The target is a bacterial protein, or one domain of it, annotated as a HicB-like antitoxin of a toxin-antitoxin system. Its binding site combines strands, a helical face and adjoining loops, with hydrophobic side chains set among many acidic ones.

Target sequence: MNEPHYHINLFWSGEDQCWIADVPDLKPCSAHGDTRSEAIANINDAIQGWLETASERGMPIPEPRYRPAIYA

The binder is a 123-residue nanobody that starts as: EVQLVESGGGVVQPGGSLRLSCAASGFPFRLYGMYWYRQAAGIERELIASIGLLGDAFYVDSVKGRFTISRDNSENTMYLQMNSLRAEDTGLYYCASAKPSYAFLPPDEMDYWGQGTLVTVSS

Folding the sequences together gives this model.
Amino acid sequence: MNEPHYHINLFWSGEDQCWIADVPDLKPCSAHGDTRSEAIANINDAIQGWLETASERGMPIPEPRYRPAIYA
Amino acid sequence: EVQLVESGGGVVQPGGSLRLSCAASGFPFRLYGMYWYRQAAGIERELIASIGLLGDAFYVDSVKGRFTISRDNSENTMYLQMNSLRAEDTGLYYCASAKPSYAFLPPDEMDYWGQGTLVTVSS
């Protein structure tokens, strides 16, 4: 598993009644699910798809640059 | 029943502008990635732009700076503003959507497709 260590934002959407996962370093890269686990499984698939397609097309792979507030 | 209905295509001179719309129904629009593809005669469909759940956009180099993708979640509609049109932009423009939302989703992984709207750029 040599994938870069991308940050994932995971949050509940009251309006949509589901969990949303988003990857700020990959634009766009998002998913949703009825549970936290489902949303994470879906965003992991999206990350893999993003990276696989970028590699096949010879496009640059973004570095993980997002910094969560906890580093402060 | 899911529907994606494109509109706004037509015939335009080089340098002209068109605005395409994709009206969506039957699925939770704001939870899906939305995509514009185009297909010129004798060529496979190609991605030209995509927009994610949070409104972030991706463009291929050939349209970057000329086309703008946007979405209005309150109207369940995606738009493509096409400026500075060229003859090479001629083709059938398809709206598509997919539950996992990332920039380069292949055509065979889309959940839903529209029927297309024709854009012809000719002098």
């Amino acid at each position: 598993m040599n994938e870069p260590h991308y940050h994932i934002n995971l949050f509940w959407s009251g309006e949509d009644q589901c969990w949303i996962a988003d990857v700020p370093d990959l634009k766009p890269c998002s998913a949703h699910g009825d549970t936290r686990s489902e949303a994470i499984a879906n965003i992991n698939d999206a990350i893999q798809g993003w990276l696989e397609t970028a590699s096949e097309r010879g496009m640059p792979i973004p570095e993980p640059r997002y910094r969560p507030a906890i580093y402060a | 029943e899911v529907q994606l209905v494109e509109s706004g295509g037509g015939v335009v001179q080089p340098g002209g502008s068109l605005r395409l719309s994709c009206a969506a129904s039957g699925f939770p629009f704001r939870l899906y990635g939305m995509y514009w593809y185009r297909q010129a005669a004798g060529i496979e469909r190609e991605l030209i732009a995509s927009i994610g759940l949070l409104g972030d956009a991706f463009y291929v180099d050939s349209v970057k700076g000329r086309f703008t993708i946007s979405r209005d979640n309150s109207e369940n509609t995606m738009y493509l503003q096409m400026n500075s049109l060229r003859a090479e932009d001629t083709g059938l423009y398809y709206c598509a959507s997919a539950k996992p939302s990332y920039a380069f989703l292949p055509p065979d992984e889309m959940d839903y497709w529209g029927q297309g709207t024709l854009v012809t750029v000719s002098s």

All structures and binding outcomes here are computed, and none comes from an experiment. Residues are numbered sequentially along each chain, not by an antibody scheme. Each candidate carries mutations in the binder and is compared with the baseline, the best design so far.

## Candidate 1: positions 56 and 102

Mutating D to L at position 56 and Y to L at position 102 gives a poorer predicted binder. In CDR2, D56 lies against target P28 and near the like charge of target D22; leucine removes that repulsion and touches target K27. In CDR3, Y102 rests on target C29, A46, G49 and W50, and leucine loses G49. Glycine leaves room on a helix for a flat ring, so losing the tyrosine may outweigh any relief of charge.

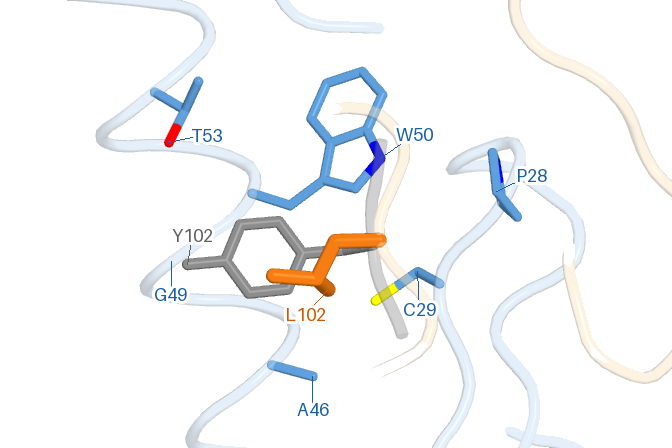
Y to L at position 102 near target C29, A46, G49 and W50, with the old side chain gray, the new one orange and target residues blue. Here and below, any dashes link polar atoms that lie close in one sampled model; the discussion ignores those that don't recur across predictions.

## Candidate 2: positions 53 and 101

With L to H at position 53 and S to D at position 101, the design ranks worse. Both original residues touch target S30, and S101 forms backbone hydrogen bonds with target C29 and S30. The candidate cannot be placed reliably, so its contacts are unknown. A charge beside paired backbones could be costly to bury, though the histidine may also contribute.

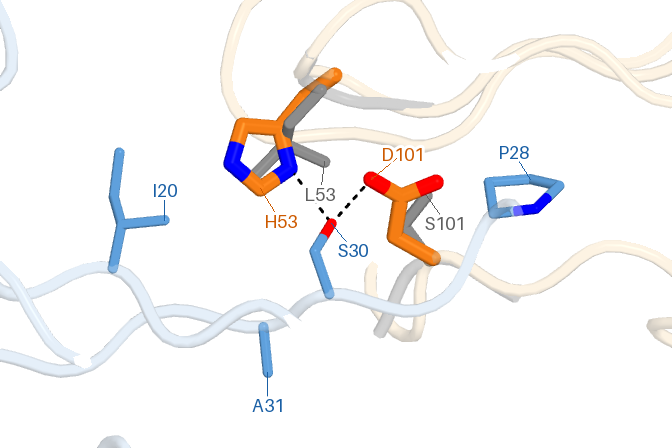
S to D at position 101 and L to H at position 53, with target I20, P28, S30 and A31.

## Candidate 3: positions 31 and 54

Changing L to N at both positions 31 and 54 makes predicted binding far weaker. L31 in CDR1 nestles among target D16, C18 and H32, while L54 in CDR2 leans on target D22. No dependable binding geometry emerges for the candidate. Asparagine is close to leucine in size but polar, which suggests that hydrophobic packing matters at one or both positions.

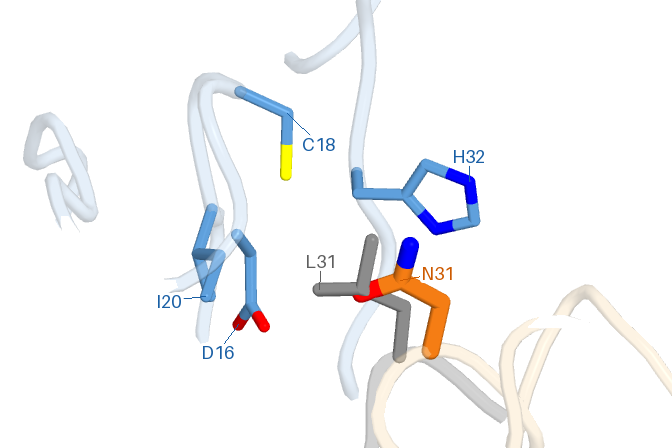
L to N at position 31, with target D16, C18, I20 and H32.

## Candidate 4: positions 57, 105 and 110

Together, A to T at position 57, L to M at position 105 and M to F at position 110 leave predicted binding about the same. None of the original residues contacts the target consistently, and afterwards only T57 grazes it, at target K27 and P28. The starting design remains the baseline.

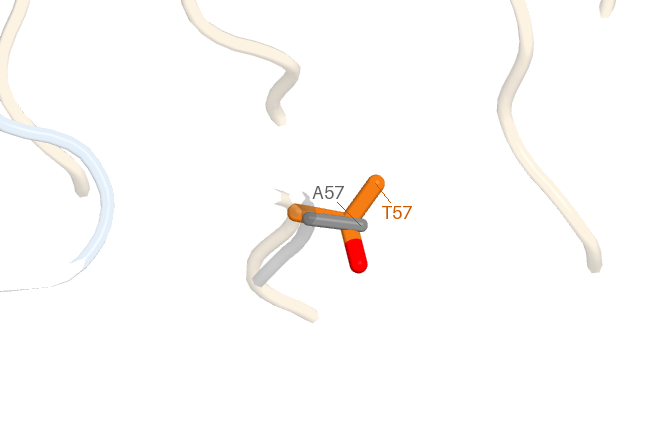
A to T at position 57, with no target residue close enough to draw.

## Candidate 5: positions 30 and 104

The pair R to H at position 30 and F to Y at position 104 is predicted to impair binding. R30 forms salt bridges with target E15 and D16, whereas the shorter, mostly neutral histidine reaches only D16, with a hydrogen bond. F104 sits against target W50, T53, A54 and M59, while tyrosine lies on target T53 and R57. Lost charge pairing, lost hydrophobic burial or both could be responsible.

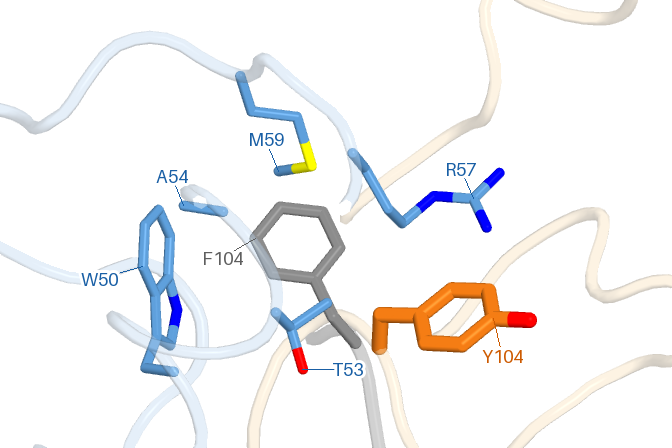
F to Y at position 104, with target W50, T53, A54, R57 and M59.

## Candidate 6: positions 31, 54 and 104

This candidate combines L to Y at position 31, L to H at position 54 and F to W at position 104, and ranks far worse. Its placement is too uncertain to assign contacts. The original side chains already meet the target, around its C18, D22 and W50 respectively, so bulkier rings may not fit.

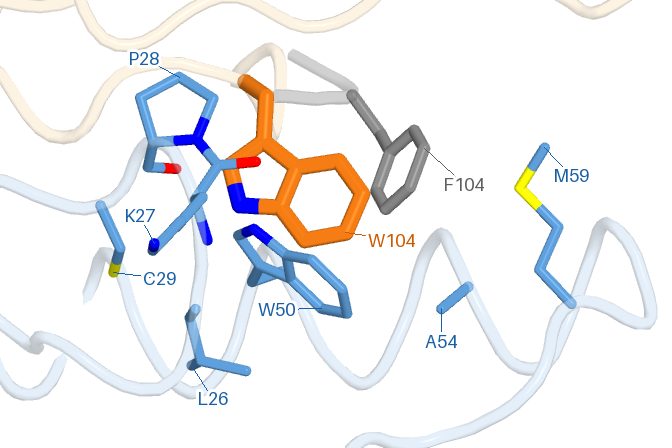
F to W at position 104, overlaid on the baseline's pose, with target L26, P28, W50 and M59.

## Candidate 7: positions 54, 100 and 104

Predicted binding is weaker after L to Y at position 54, P to H at position 100 and F to Y at position 104. Y54 still touches target D22, and H100 reaches target N42. Y104 hydrogen-bonds to target T53 and R57 but again leaves target W50, A54 and M59. Elsewhere, binder Y32 replaces K99 against target H32, and binder R30 loses its packing against target E15. The new polar contacts apparently do not repay the lost packing.

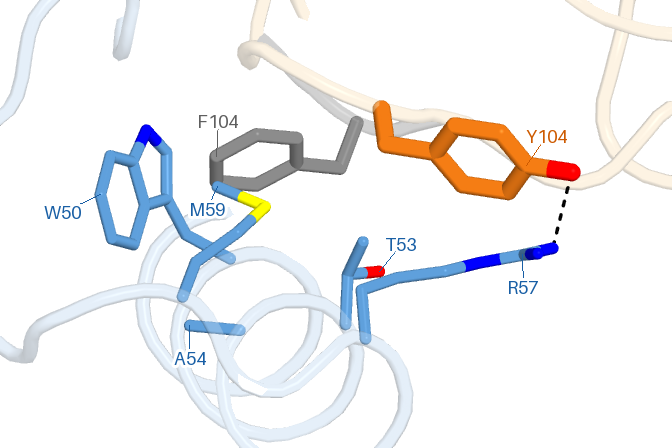
F to Y at position 104, shown among target W50, T53, R57 and M59.

## Candidate 8: positions 57, 105 and 106

Mutating A to T at position 57, L to P at position 105 and P to R at position 106 yields a better predicted binder. P106 only brushes target T53, but the long, positive arginine forms a salt bridge with target E56. Binder F104 also gains contact with target R57. T57 remains marginal and P105 makes no lasting contact. The salt bridge is the likeliest explanation, although moving the proline may reshape CDR3. All three mutations enter the baseline.

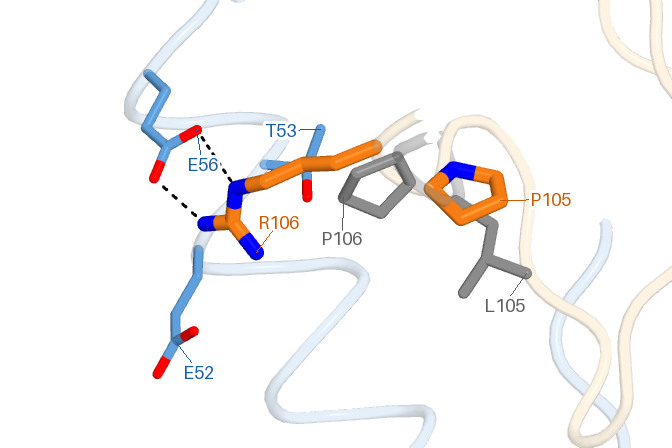
P to R at position 106 and L to P at position 105, with target E52, T53 and E56.

## Candidate 9: positions 31, 58 and 104

The combination of L to Y at position 31, F to I at position 58 and F to Y at position 104 ranks far worse. In the baseline, both phenylalanines touch target M59, and L31 lies by target C18 and H32. The candidate has no trustworthy pose. Y31 and Y104 have each appeared in poorer candidates already, but never alone, so the cause stays unresolved.

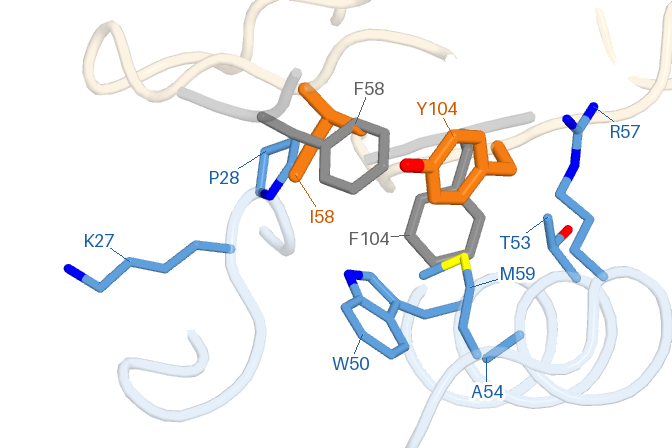
F to Y at position 104 and F to I at position 58, with target P28, W50, R57 and M59.

## Candidate 10: positions 30 and 101

With R to S at position 30 and S to Y at position 101, predicted binding is far weaker. The new serine hydrogen-bonds to target D16, but the salt bridges to target E15 and D16 are gone. Y101 keeps the backbone bond to target S30 and presses on target P28, while binder F58 shifts from target M59 to P28. Both lost charge and crowding are plausible causes.

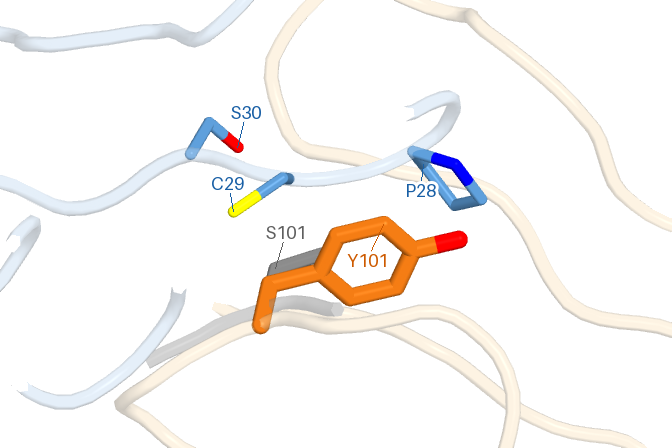
S to Y at position 101, with target P28, C29 and S30.

## Candidate 11: position 100

A single mutation, P to I at position 100, leaves the ranking essentially unchanged. Proline touches target A31 and A46, whereas isoleucine lies along the target helix at N42, D45 and A46. Binder K99 also gains a salt bridge with target E38. New contacts need not bring a net benefit, and the mutation is not kept.

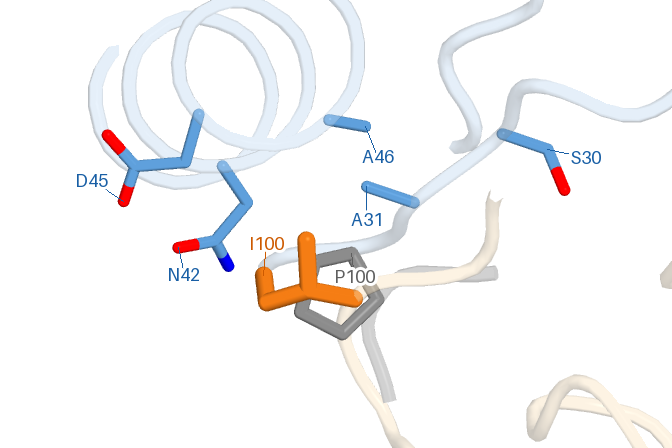
P to I at position 100, with target A31, N42, D45 and A46.

## Candidate 12: position 50

Changing S to F at position 50 produces a far poorer predicted binder. This CDR2 serine only skims target P28, and phenylalanine packs against it. A ring on a proline is often favorable, so the contact alone does not explain the result. The space may simply be too tight for a large side chain.

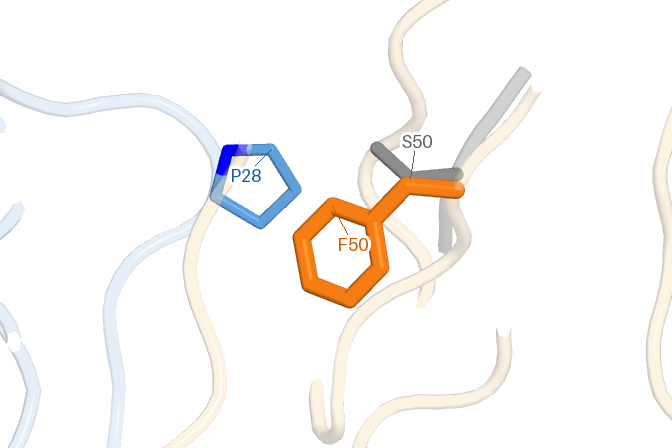
S to F at position 50, beside target P28.

## Candidate 13: positions 50, 54 and 104

Combining S to Y at position 50, L to Y at position 54 and F to M at position 104 is predicted to impair binding severely. The new contacts cannot be read with confidence. Tyrosine puts bulk where phenylalanine alone is harmful, near target P28. The changes facing target D22 and W50 may add to the damage.

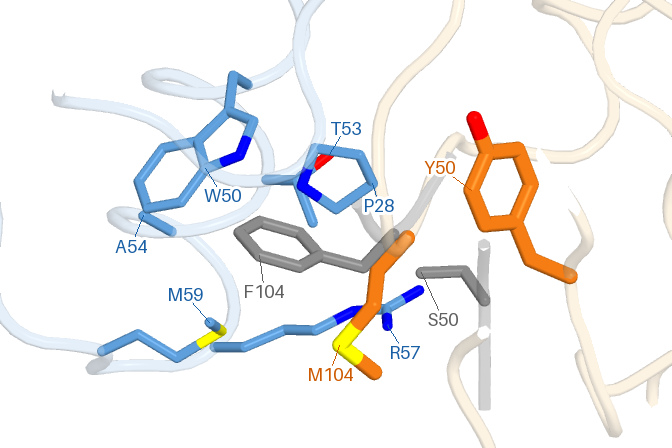
F to M at position 104 and S to Y at position 50, with target P28, W50, T53 and M59.

## Candidate 14: position 100

On its own, P to L at position 100 is predicted to improve binding. Leucine trades proline's contacts with target A31 and A46 for target N42 and D45, and binder A103 loses its packing against target P28. Isoleucine reaches those helix residues too, without benefit, so the gain probably depends on shape: leucine branches farther from the backbone and may sit more comfortably. L100 joins the baseline.

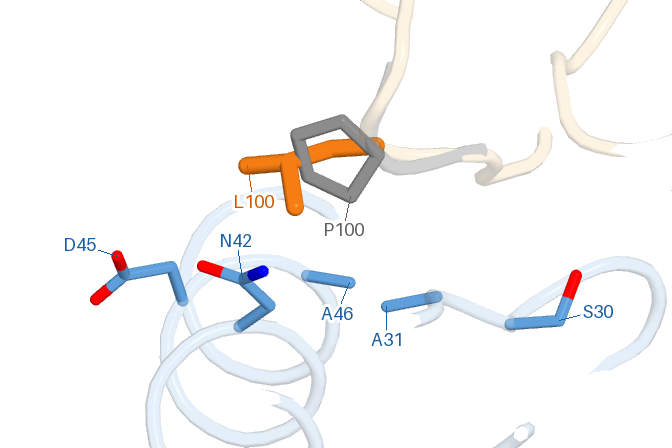
P to L at position 100, with target A31, N42, D45 and A46.

## Candidate 15: positions 28 and 105

After P to T at position 28 and P to M at position 105, the design ranks worse. Neither binder proline holds a target contact; T28 just reaches target D16, and M105 stays clear. Binder L100 loses target D45, while binder D56 and A103 gain target K27 and P28 respectively. These shifts offer no clear explanation, though removing a proline may loosen CDR1.

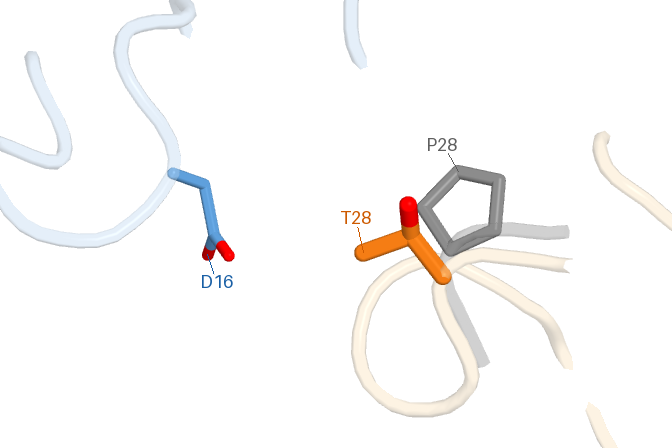
P to T at binder position 28, near target D16.

## Candidate 16: positions 52 and 101

Mutating G to I at position 52 and S to H at position 101 makes predicted binding much weaker. Glycine hardly meets target P28, whereas isoleucine presses on target P28 and C29. H101 retains the backbone bond to target S30, but binder A103 moves from target W50 to P28. Added bulk at either position may push CDR3 out of its preferred fit.

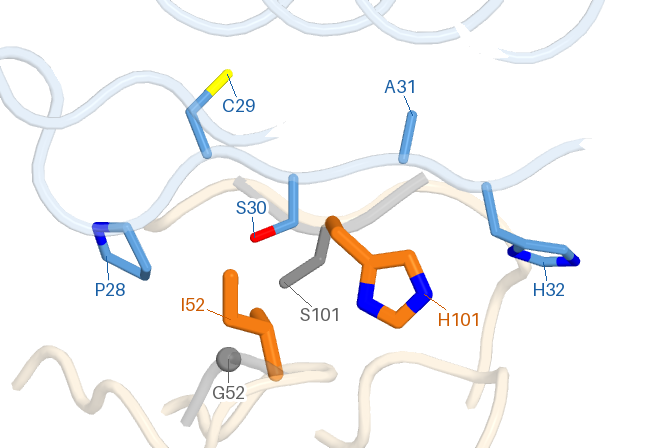
S to H at position 101 and G to I at position 52, with target P28, C29 and S30.

## Candidate 17: positions 105 and 110

Predicted binding is stronger with P to M at position 105 and M to V at position 110. Neither position has a stable target contact before or after. Binder D56 and S101 gain packing against target K27 and S30 respectively, yet binder F104 loses target W50, T53 and A54, so the contacts do not explain the gain. M105 also appears in unchanged and poorer candidates, which hints at an indirect effect of V110, or of the pair, on loop shape. Both mutations are carried into the baseline.

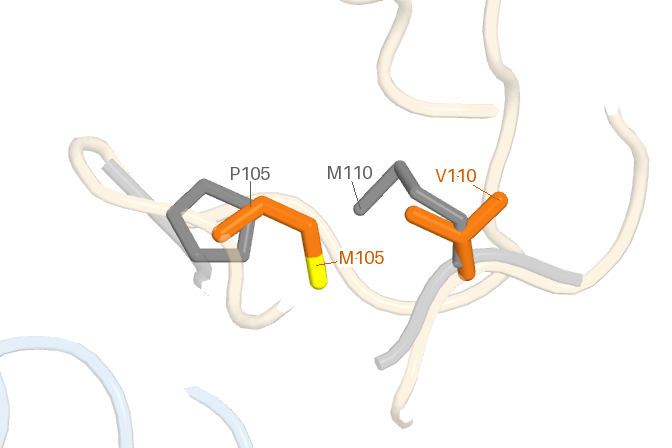
P to M at position 105 and M to V at position 110, with no target residue near enough to show.

## Candidate 18: positions 50, 99 and 100

The candidate with S to I at position 50, K to Q at position 99 and L to I at position 100 is a far poorer predicted binder. I50 adds bulk against target P28. Q99 stays on target H32 and hydrogen-bonds to it, but lacks lysine's salt bridge with target E38. I100 adds target A46 while replacing the previously favored leucine. Any of the three may contribute.

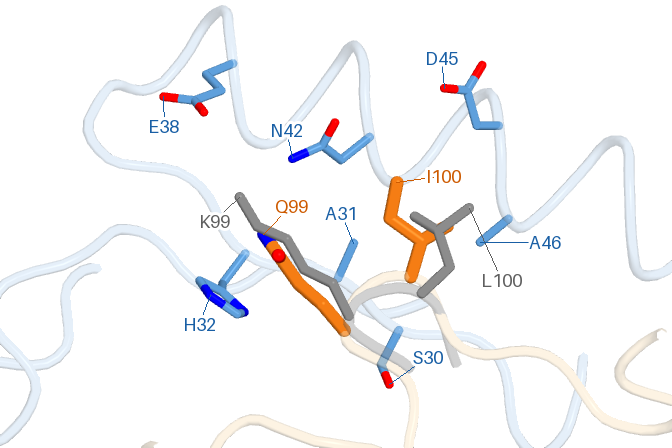
L to I at position 100 and K to Q at position 99, with target H32, E38, N42, D45 and A46.

## The resulting design

Candidate 17 is the best overall and ranks far better than the start, with a confidently predicted interface. It carries T57, L100, M105, R106 and V110.

Final sequence: EVQLVESGGGVVQPGGSLRLSCAASGFPFRLYGMYWYRQAAGIERELIASIGLLGDTFYVDSVKGRFTISRDNSENTMYLQMNSLRAEDTGLYYCASAKLSYAFMRPDEVDYWGQGTLVTVSS

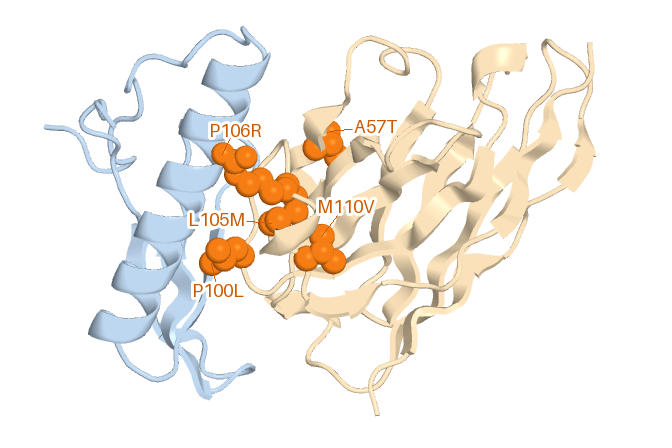
The whole final complex, with the target pale blue, the binder pale orange and side chains that differ from the start as orange spheres.

## What this target wants

The predictions favor a CDR3 that pairs its backbone with target S30 and P28 through the small residues S101 and A103. Beside them, L100 lies on target N42 and D45, and aromatic Y102 covers target A46, G49 and W50. L100 is the only improvement isolated by a single mutation. Hydrophobic L31, L53, L54 and F58 extend the binder's footprint, and no candidate replacing F104 improves, although its final contact is only with target R57.

Long, positive side chains appear to suit the acidic surroundings: binder R30 meets target E15 and D16, K99 meets target E38, and R106 meets target E52 and E56.

The clearest thing to avoid is bulk at binder position 50. Combined mutations also argue, less directly, against enlarging G52 or S101, replacing L31, L53 or L54 with polar or aromatic residues, and removing the charge of R30 or K99.